Researcher: The target is the NIF system FeS cluster assembly NifU N-terminal domain-containing protein from a Micrarchaeota archaeon.

Target sequence: MSEHNEENRYKKFIELFRNPKNRRKMDNPSAVNEGRNTCGDTIQVYLKIKNGKIIDASYEGAFCAFSNASASQVTEFVKGMEVGEVIAIDRPKLFELVGDDLSDNPHRLRCILFPLNTIKDACRKYQEGKAEQDFKKDLSDIPCHCSTENAEMGIE

Starting binder: GRSLKVLKAKEFNSDDEDDPIENLIEVTAIYTDDGEEYDVDALIFFDKKENQLSAINLDGPPHISIDIPIPEGKEFKDADEIIKEVEKAFN

Computed backbone of the complex, before any changes:
């Protein structure tokens, strides 16, 4: 039973290695992020976001078969999700997407987590950029504004 | 130069004739590249659609894959013959 499940997972990894989902560059992405791990693997993730929802996701990079399978499955899964929901994806959901709990293998676990963490960081940066833009917009409605730079140049 | 030396092998059985992948073998091996040795876990399999043997390192780095075209009609006696063919292709 366990050996048959392992065989089916390996065949799935091979299939995704040959025919990855969403492995492509994206034109005019809303968010881009690059991940690099300690083993020298790299991933670049692209998100297209409309009204706070991910309408397309893709990736490129140089990484192991487990990272490729994870990136393929995660980029497909996050389509249609709100940015905040992506940040909340936990390990049990990730293991369900890739078809195995790899907690007993730290290297393979690292490979599986790598794409999701890179995508989560893209989502966090997107939210921070949006919040920062809204904050600056609110400040522009204030007739008088003081900052460290303004204090150095004088009182106005 | 590079080389691959298989230390252990785990052969999987498949009875689904519609499966495009045959002779799936998980190997533990030593991969050598210009004097650097790496312990690797790789999958070796026969791709029926492409009529080729393939090997993929599971756990990179190094990120190794190789495809070995096989003459039409060639059959392998057992997993050991497949493993030797893959080792030979690494040189």
């Amino acid at each position: 039973m366990s050996e048959h499940n392992e065989e089916n997972r390996y065949k799935k990894f091979i299939e995704l290695f040959r025919n990855p989902k969403n492995r492509r560059k994206m034109d005019n992405p809303s968010a881009v992020n690059e991940g690099r791990n300690t083993c020298g693997d790299t991933i670049q993730v692209y998100l297209k976001i409309k009204n706070g929802k991910i309408i397309d996701a893709s990736y490129e990079g140089a990484f192991c078969a487990f990272s490729n399978a994870s990136a393929s499955q995660v980029t497909e899964f996050v389509k249609g999700m709100e940015v905040g929901e992506v940040i909340a994806i936990d390990r049990p959901k990730l293991f369900e997407l890739v078809g195995d709990d790899l907690s007993d293998n730290p290297h393979r676990l690292r490979c599986i987590l790598f794409p999701l963490n890179t995508i989560k960081d893209a989502c966090r940066k997107y939210q921070e950029g949006k919040a920062e833009q809204d904050f600056k917009k609110d400040l522009s409605d204030i007739p008088c504004h003081c900052s460290t730079e303004n204090a150095e140049m004088g009182i106005e | 130069g590079r080389s691959l030396k298989v230390l252990k092998a785990k052969e999987f059985n498949s009875d689904d004739e519609d499966d495009p992948i045959e002779n799936l073998i998980e190997v533990t091996a030593i991969y050598t590249d210009d004097g650097e040795e790496y312990d690797v876990d790789a999958l070796i399999f026969f791709d029926k659609k492409e009529n080729q043997l393939s090997a993929i390192n599971l756990d990179g780095p190094p990120h190794i894959s190789i495809d070995i075209p096989i003459p039409e009609g060639k059959e392998f006696k057992d997993a050991d013959e497949i493993i030797k063919e893959v080792e030979k292709a690494f040189n």

Modeller: Every structure and binding outcome here is a computer prediction, not a measurement.

Researcher: What does D59E/P61S do to the starting binder?

Modeller: Predicted affinity rises. Both sit in a binder loop. E59 keeps the salt bridge to target R108 and trades a hydrogen bond with H107 for one to R108's backbone. Where proline rested against target C39, S61 hydrogen-bonds to its backbone. Binder N57 and L58 also gain backbone hydrogen bonds to target A65 and F66. The loop seems better seated, though neither swap can be credited alone. This becomes the current lead.

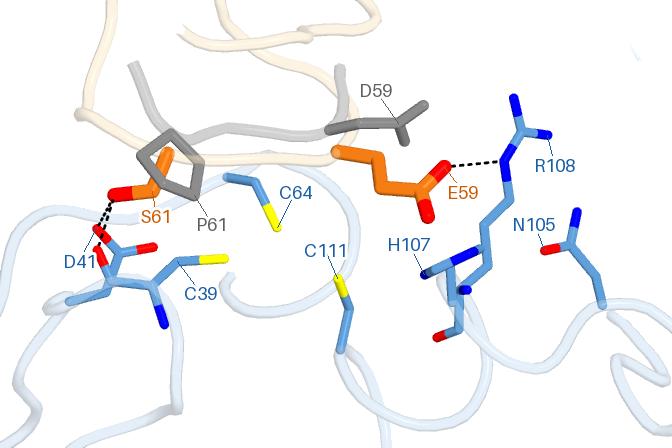
D59E/P61S near target C39, H107 and R108, with old side chains gray, new ones orange and target residues blue. Each close-up shows one of several predicted models, with close polar atoms joined by dashes; the discussion ignores those that don't recur across predictions.

Researcher: How about F12H/E26R?

Modeller: It is predicted to bind far worse. In a loop, histidine keeps most of phenylalanine's contacts but loses target E3. On strand 2, arginine pairs with target E6 but gives up glutamate's salt bridge to R108, and binder D41 loses its own bridge to that residue. The new charge pair apparently cannot compensate.

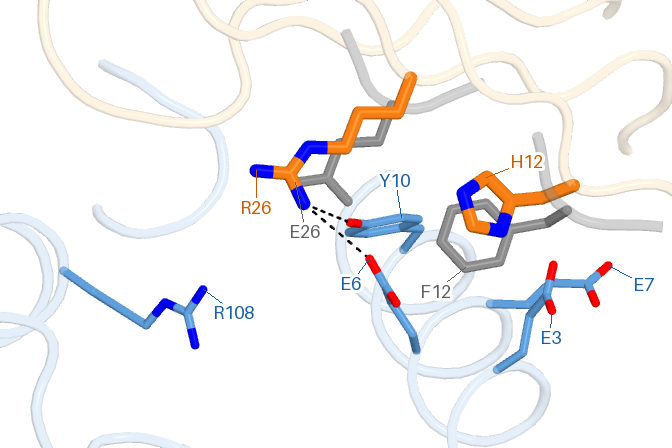
F12H/E26R beside target E3, E6, E7, Y10 and R108.

Researcher: And L58I/D67E?

Modeller: Predicted affinity falls. Isoleucine still lies against target Y10 and F66, but its backbone hydrogen bond moves from F66 to A65. On strand 5, the longer glutamate loses aspartate's salt bridge to target R18. Binder S54 also lets go of R18, and binder D41 of R108. Even similar side chains may upset the geometry.

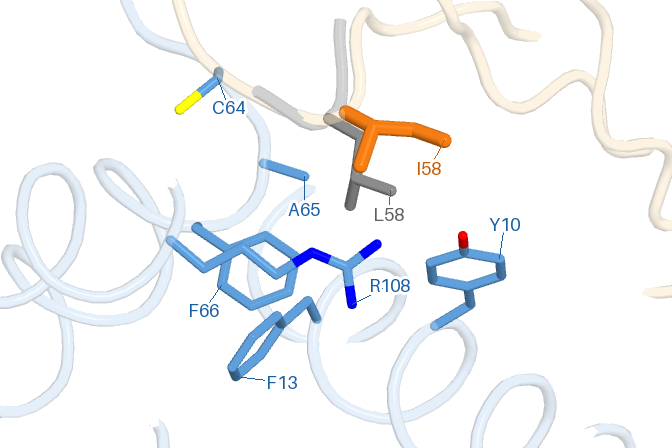
L58I with target Y10, A65 and F66.

Researcher: What happens with E26S/F45L?

Modeller: That is computed to be strongly unfavorable. Serine loses the hydrogen bond to target Y10 and the bridge to R108. On strand 3, leucine reaches target I14 but not R18, whereas phenylalanine covered both. Binder I21 leaves I14 and binder D67 leaves R18, suggesting that this whole patch loosens.

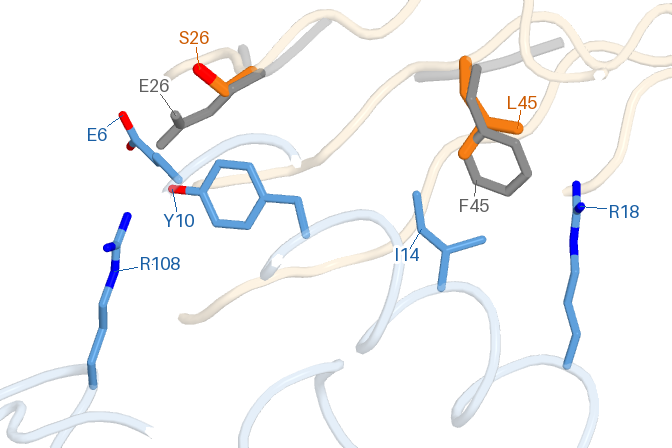
E26S/F45L near target Y10, I14, R18 and R108.

Researcher: What comes of N57P/E59D?

Modeller: This step is expected to enhance affinity. On strand 4, proline keeps asparagine's contact with target C64 and the backbone bond to A65, while adding contact with F17. Its nonpolar ring plausibly suits that aromatic neighbor. The restored D59 still bridges to target R108 and regains its hydrogen bond with H107. Either swap may contribute, and both join S61 in the current lead.

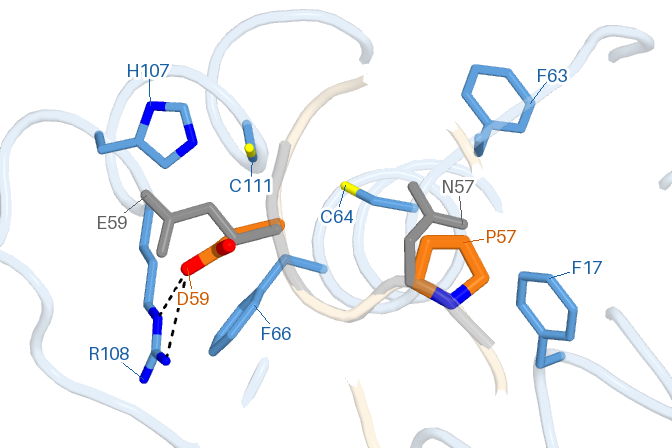
N57P/E59D among target F17, C64, H107 and R108.

Researcher: Where does E11Q/I56V leave things?

Modeller: The design is predicted to bind worse. Binder position 11, on strand 1, hardly meets the target with either side chain. On strand 4, isoleucine spans target I14 and F17, but valine reaches only F17. Reduced hydrophobic coverage is the likelier cause.

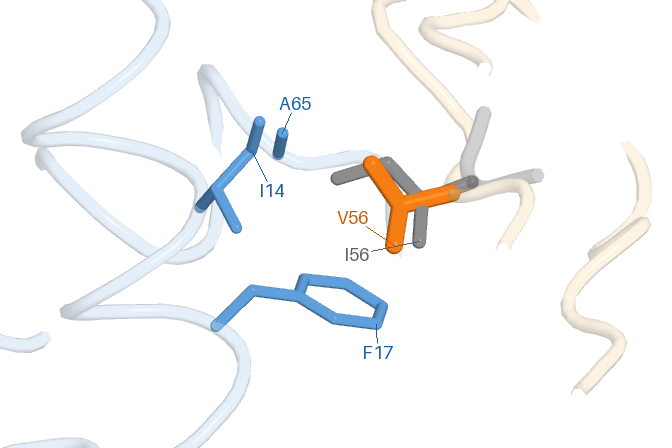
I56V beside target I14 and F17.

Researcher: And I21V/L43V?

Modeller: Predicted affinity falls sharply. Loop residue I21 lay against target K11 and I14, while valine only grazes I14. On strand 3, V43 keeps target I14 but loses Y10, and binder P57 slips off F17. These shorter side chains probably underfill the interface.

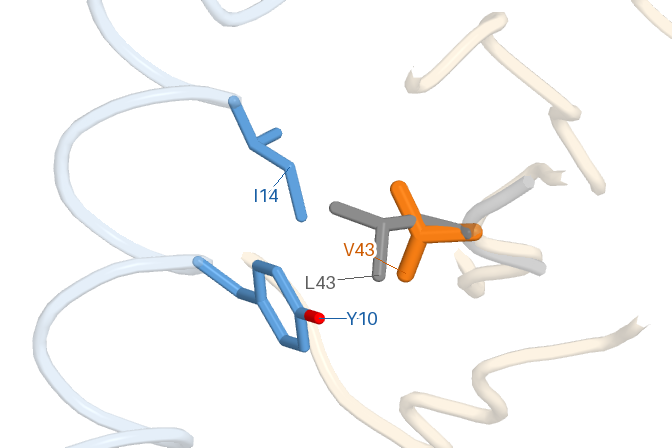
L43V with target Y10 and I14.

Researcher: What about E26A/P57Q?

Modeller: The pair is predicted to be very damaging. Alanine cannot make glutamate's polar links to target Y10 and R108. Glutamine retains the backbone bond to target A65 but loses proline's contacts with F17 and C64. This step alone cannot say which loss matters more.

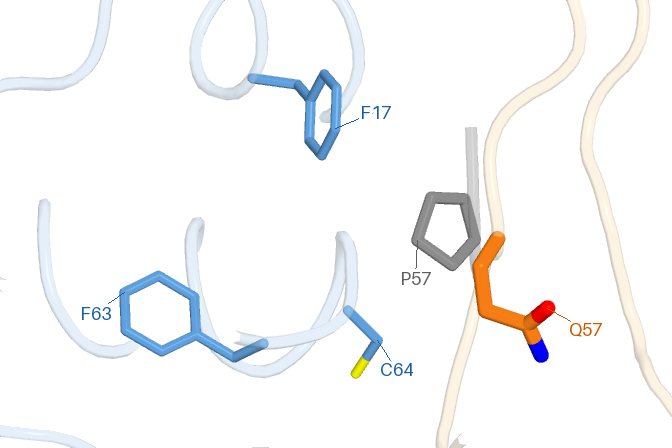
P57Q near target F17, F63 and C64.

Researcher: How does D19S/E26A fare?

Modeller: Predicted affinity is essentially unchanged, so the current lead stays. Serine gives up a loop salt bridge to target K11, and alanine again drops the links to Y10 and R108. These seem dispensable, perhaps because exposed charge pairs add little and removing binder E26 also relieves repulsion from target E6. That points to P57Q as the main cost in the previous step, and possibly F45L earlier.

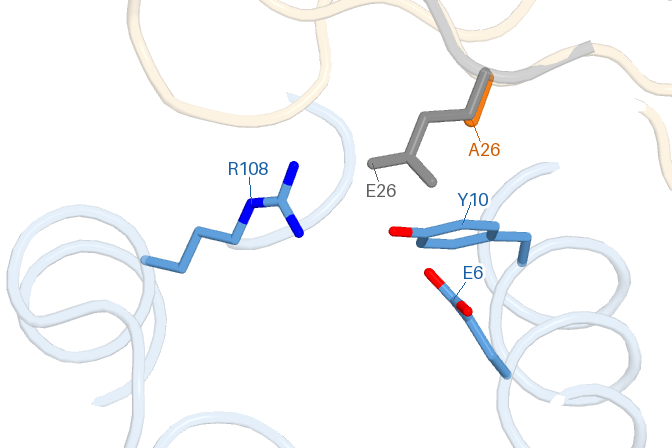
E26A beside target E6, Y10 and R108.

Researcher: What does E26D/L43A give?

Modeller: It is computed to be highly unfavorable. No reliable bound arrangement emerges, so there are no new contacts to read. Since position 26 accepted alanine, I suspect the loss of leucine's bulk against target Y10 and I14.

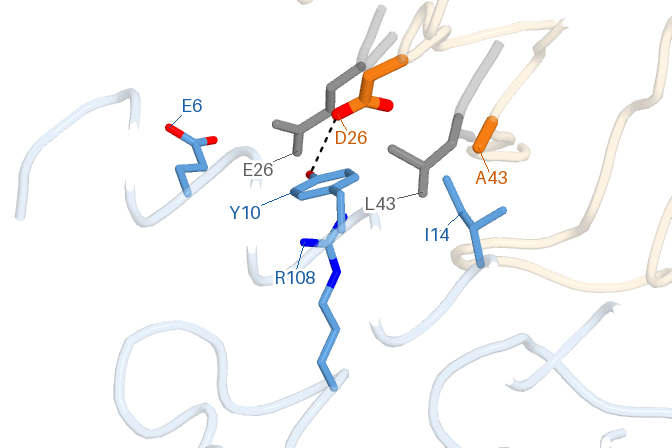
E26D/L43A with target E6, Y10, I14 and R108.

Researcher: And L24W/F45Y?

Modeller: This is expected to reduce affinity greatly, and the binder's placement becomes uncertain. Loop residue L24 only skimmed target E7, Y10, K11 and I14, while binder F45 rested on I14. Tryptophan might crowd the interface, or tyrosine's hydroxyl might fit poorly, but contacts cannot settle it.

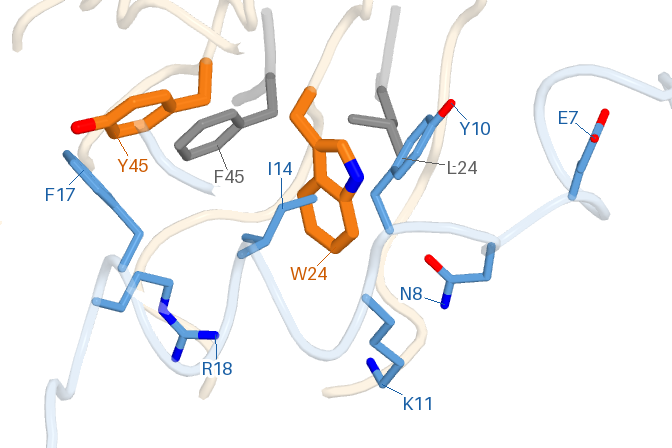
L24W/F45Y near target E7, Y10, K11 and I14.

Researcher: What is the result of E26R/D67E?

Modeller: It is predicted to bind worse. Arginine keeps the hydrogen bond to target Y10 and pairs with E6, but puts positive charge beside R108. E67 again loses the bridge to target R18, and binder S54 its hydrogen bond there. Binder P57 also leaves F17. Either swap could be responsible.

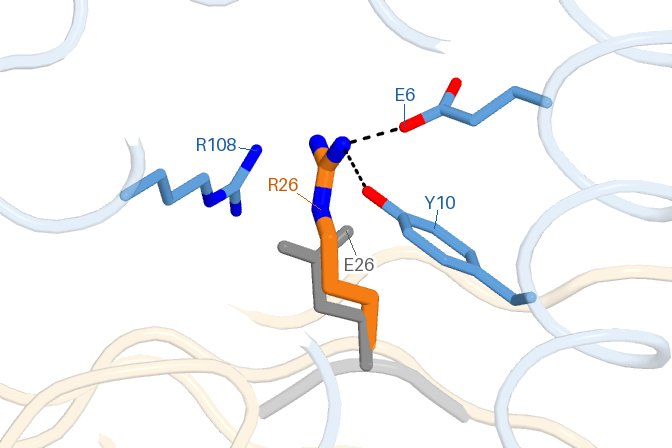
E26R between target E6, Y10 and R108.

Researcher: How about L24I/E26K?

Modeller: Predicted affinity drops. Isoleucine sits more firmly against target K11 and I14, although binder I21 loses K11. Lysine still touches target Y10 but lacks the hydrogen bond and faces R108 with like charge. That repulsion may outweigh the added packing.

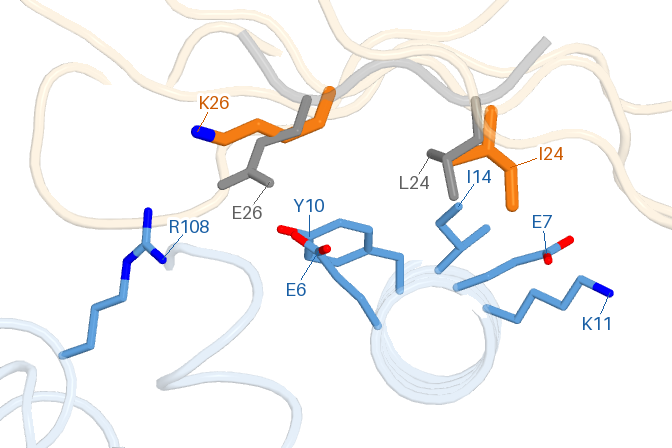
L24I/E26K with target Y10, K11, I14 and R108.

Researcher: What follows from K10P/F45D?

Modeller: The step is predicted to be severely damaging, with no dependable model of the complex. Binder K10 touched target E3 and bridged to E6. Proline removes that charge and may distort strand 1, while aspartate puts a charge where phenylalanine met the nonpolar target I14. Either could be costly.

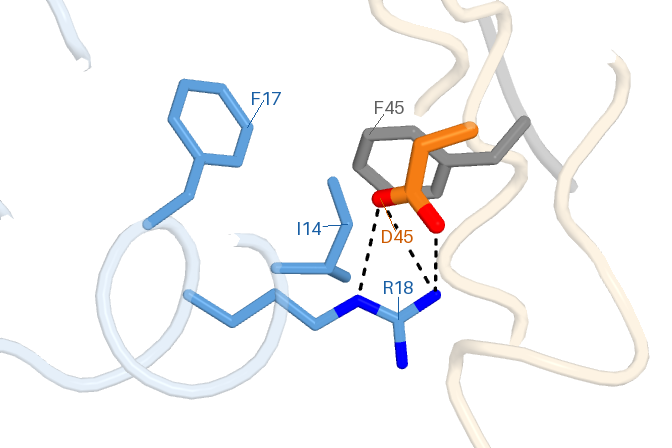
F45D near target I14, F17 and R18.

Researcher: And F45M/D59I?

Modeller: Predicted affinity plunges, and again the docking is too uncertain to interpret. Methionine replaces the flat ring against target I14 with a flexible chain, and isoleucine cannot form a salt bridge with target R108. Both are plausible causes.

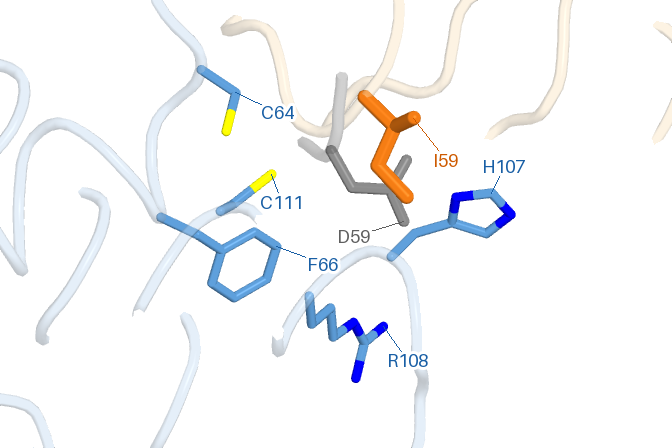
D59I among target F66, H107 and R108.

Researcher: What does F12T/I21K do?

Modeller: It is predicted to bind much worse. Phenylalanine lay across target E6, E7 and Y10, whereas threonine only brushes Y10. Lysine abandons isoleucine's contacts with target K11 and I14. Binder K10 and S14 also lose their partners on that helix, suggesting that these hydrophobic loop residues help hold their neighbors in place.

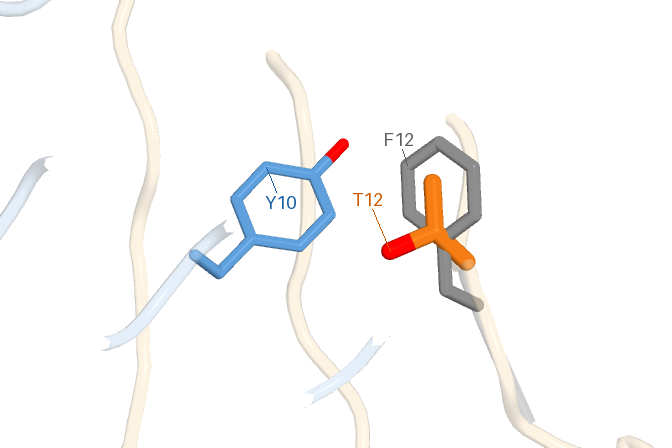
F12T beside target Y10, with the old binder overlaid on the new pose.

Researcher: How does E22S/A42M turn out?

Modeller: It is predicted to be advantageous and becomes the current lead. Neither loop position 22 nor strand 3 position 42 makes lasting contact with the target, before or after, and binder I21 actually loses target K11. The contacts do not explain the gain, though an effect on the binder's own fold is possible.

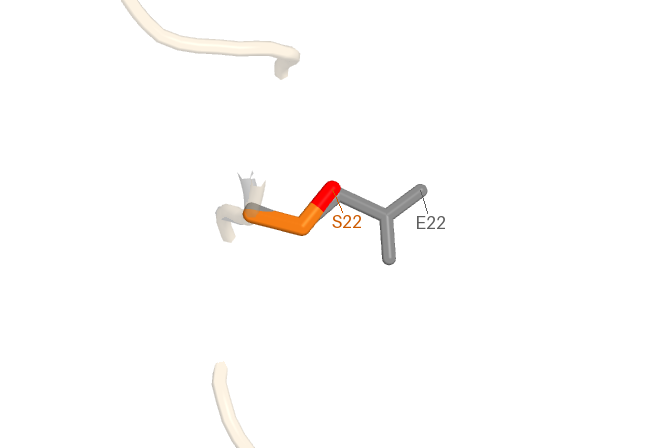
E22S, with no target residue near enough to be drawn.

Researcher: Which design is best overall?

Modeller: That one, carrying E22S/A42M/N57P/P61S, with position 59 back at aspartate. It is predicted to bind far better than the start, with a confidently modelled interface.

Final binder: GRSLKVLKAKEFNSDDEDDPISNLIEVTAIYTDDGEEYDVDMLIFFDKKENQLSAIPLDGSPHISIDIPIPEGKEFKDADEIIKEVEKAFN

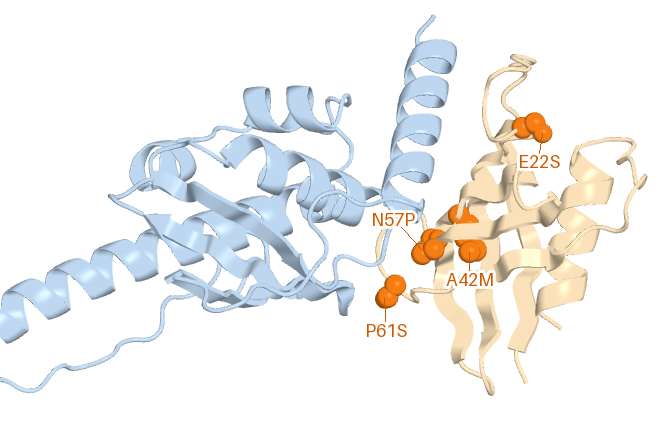
The final complex, with the target pale blue, the binder pale orange and side chains that differ from the start as orange spheres.

Researcher: What does this target want from a binder?

Modeller: With the caution that swaps came in pairs, the predictions favor full hydrophobic coverage of target Y10, I14 and F17. The binder supplies this through aromatic F12 and F45 and aliphatic I21, L43, I56 and L58. They also favor proline at binder 57 against target F17 and C64, backbone hydrogen bonds to A65 and F66, serine at 61 toward C39, and an acidic side chain at 59 for R108.

Around that core, binder K10 meets target E3 and E6, and binder D41 and D47 pair with R108 and R18, though those two were never varied. The salt bridges from binder 19 and 26 look optional. The predictions argue against shrinking the hydrophobic side chains or making them polar, replacing F45, lengthening D67, and placing positive charge at 26 beside target R108.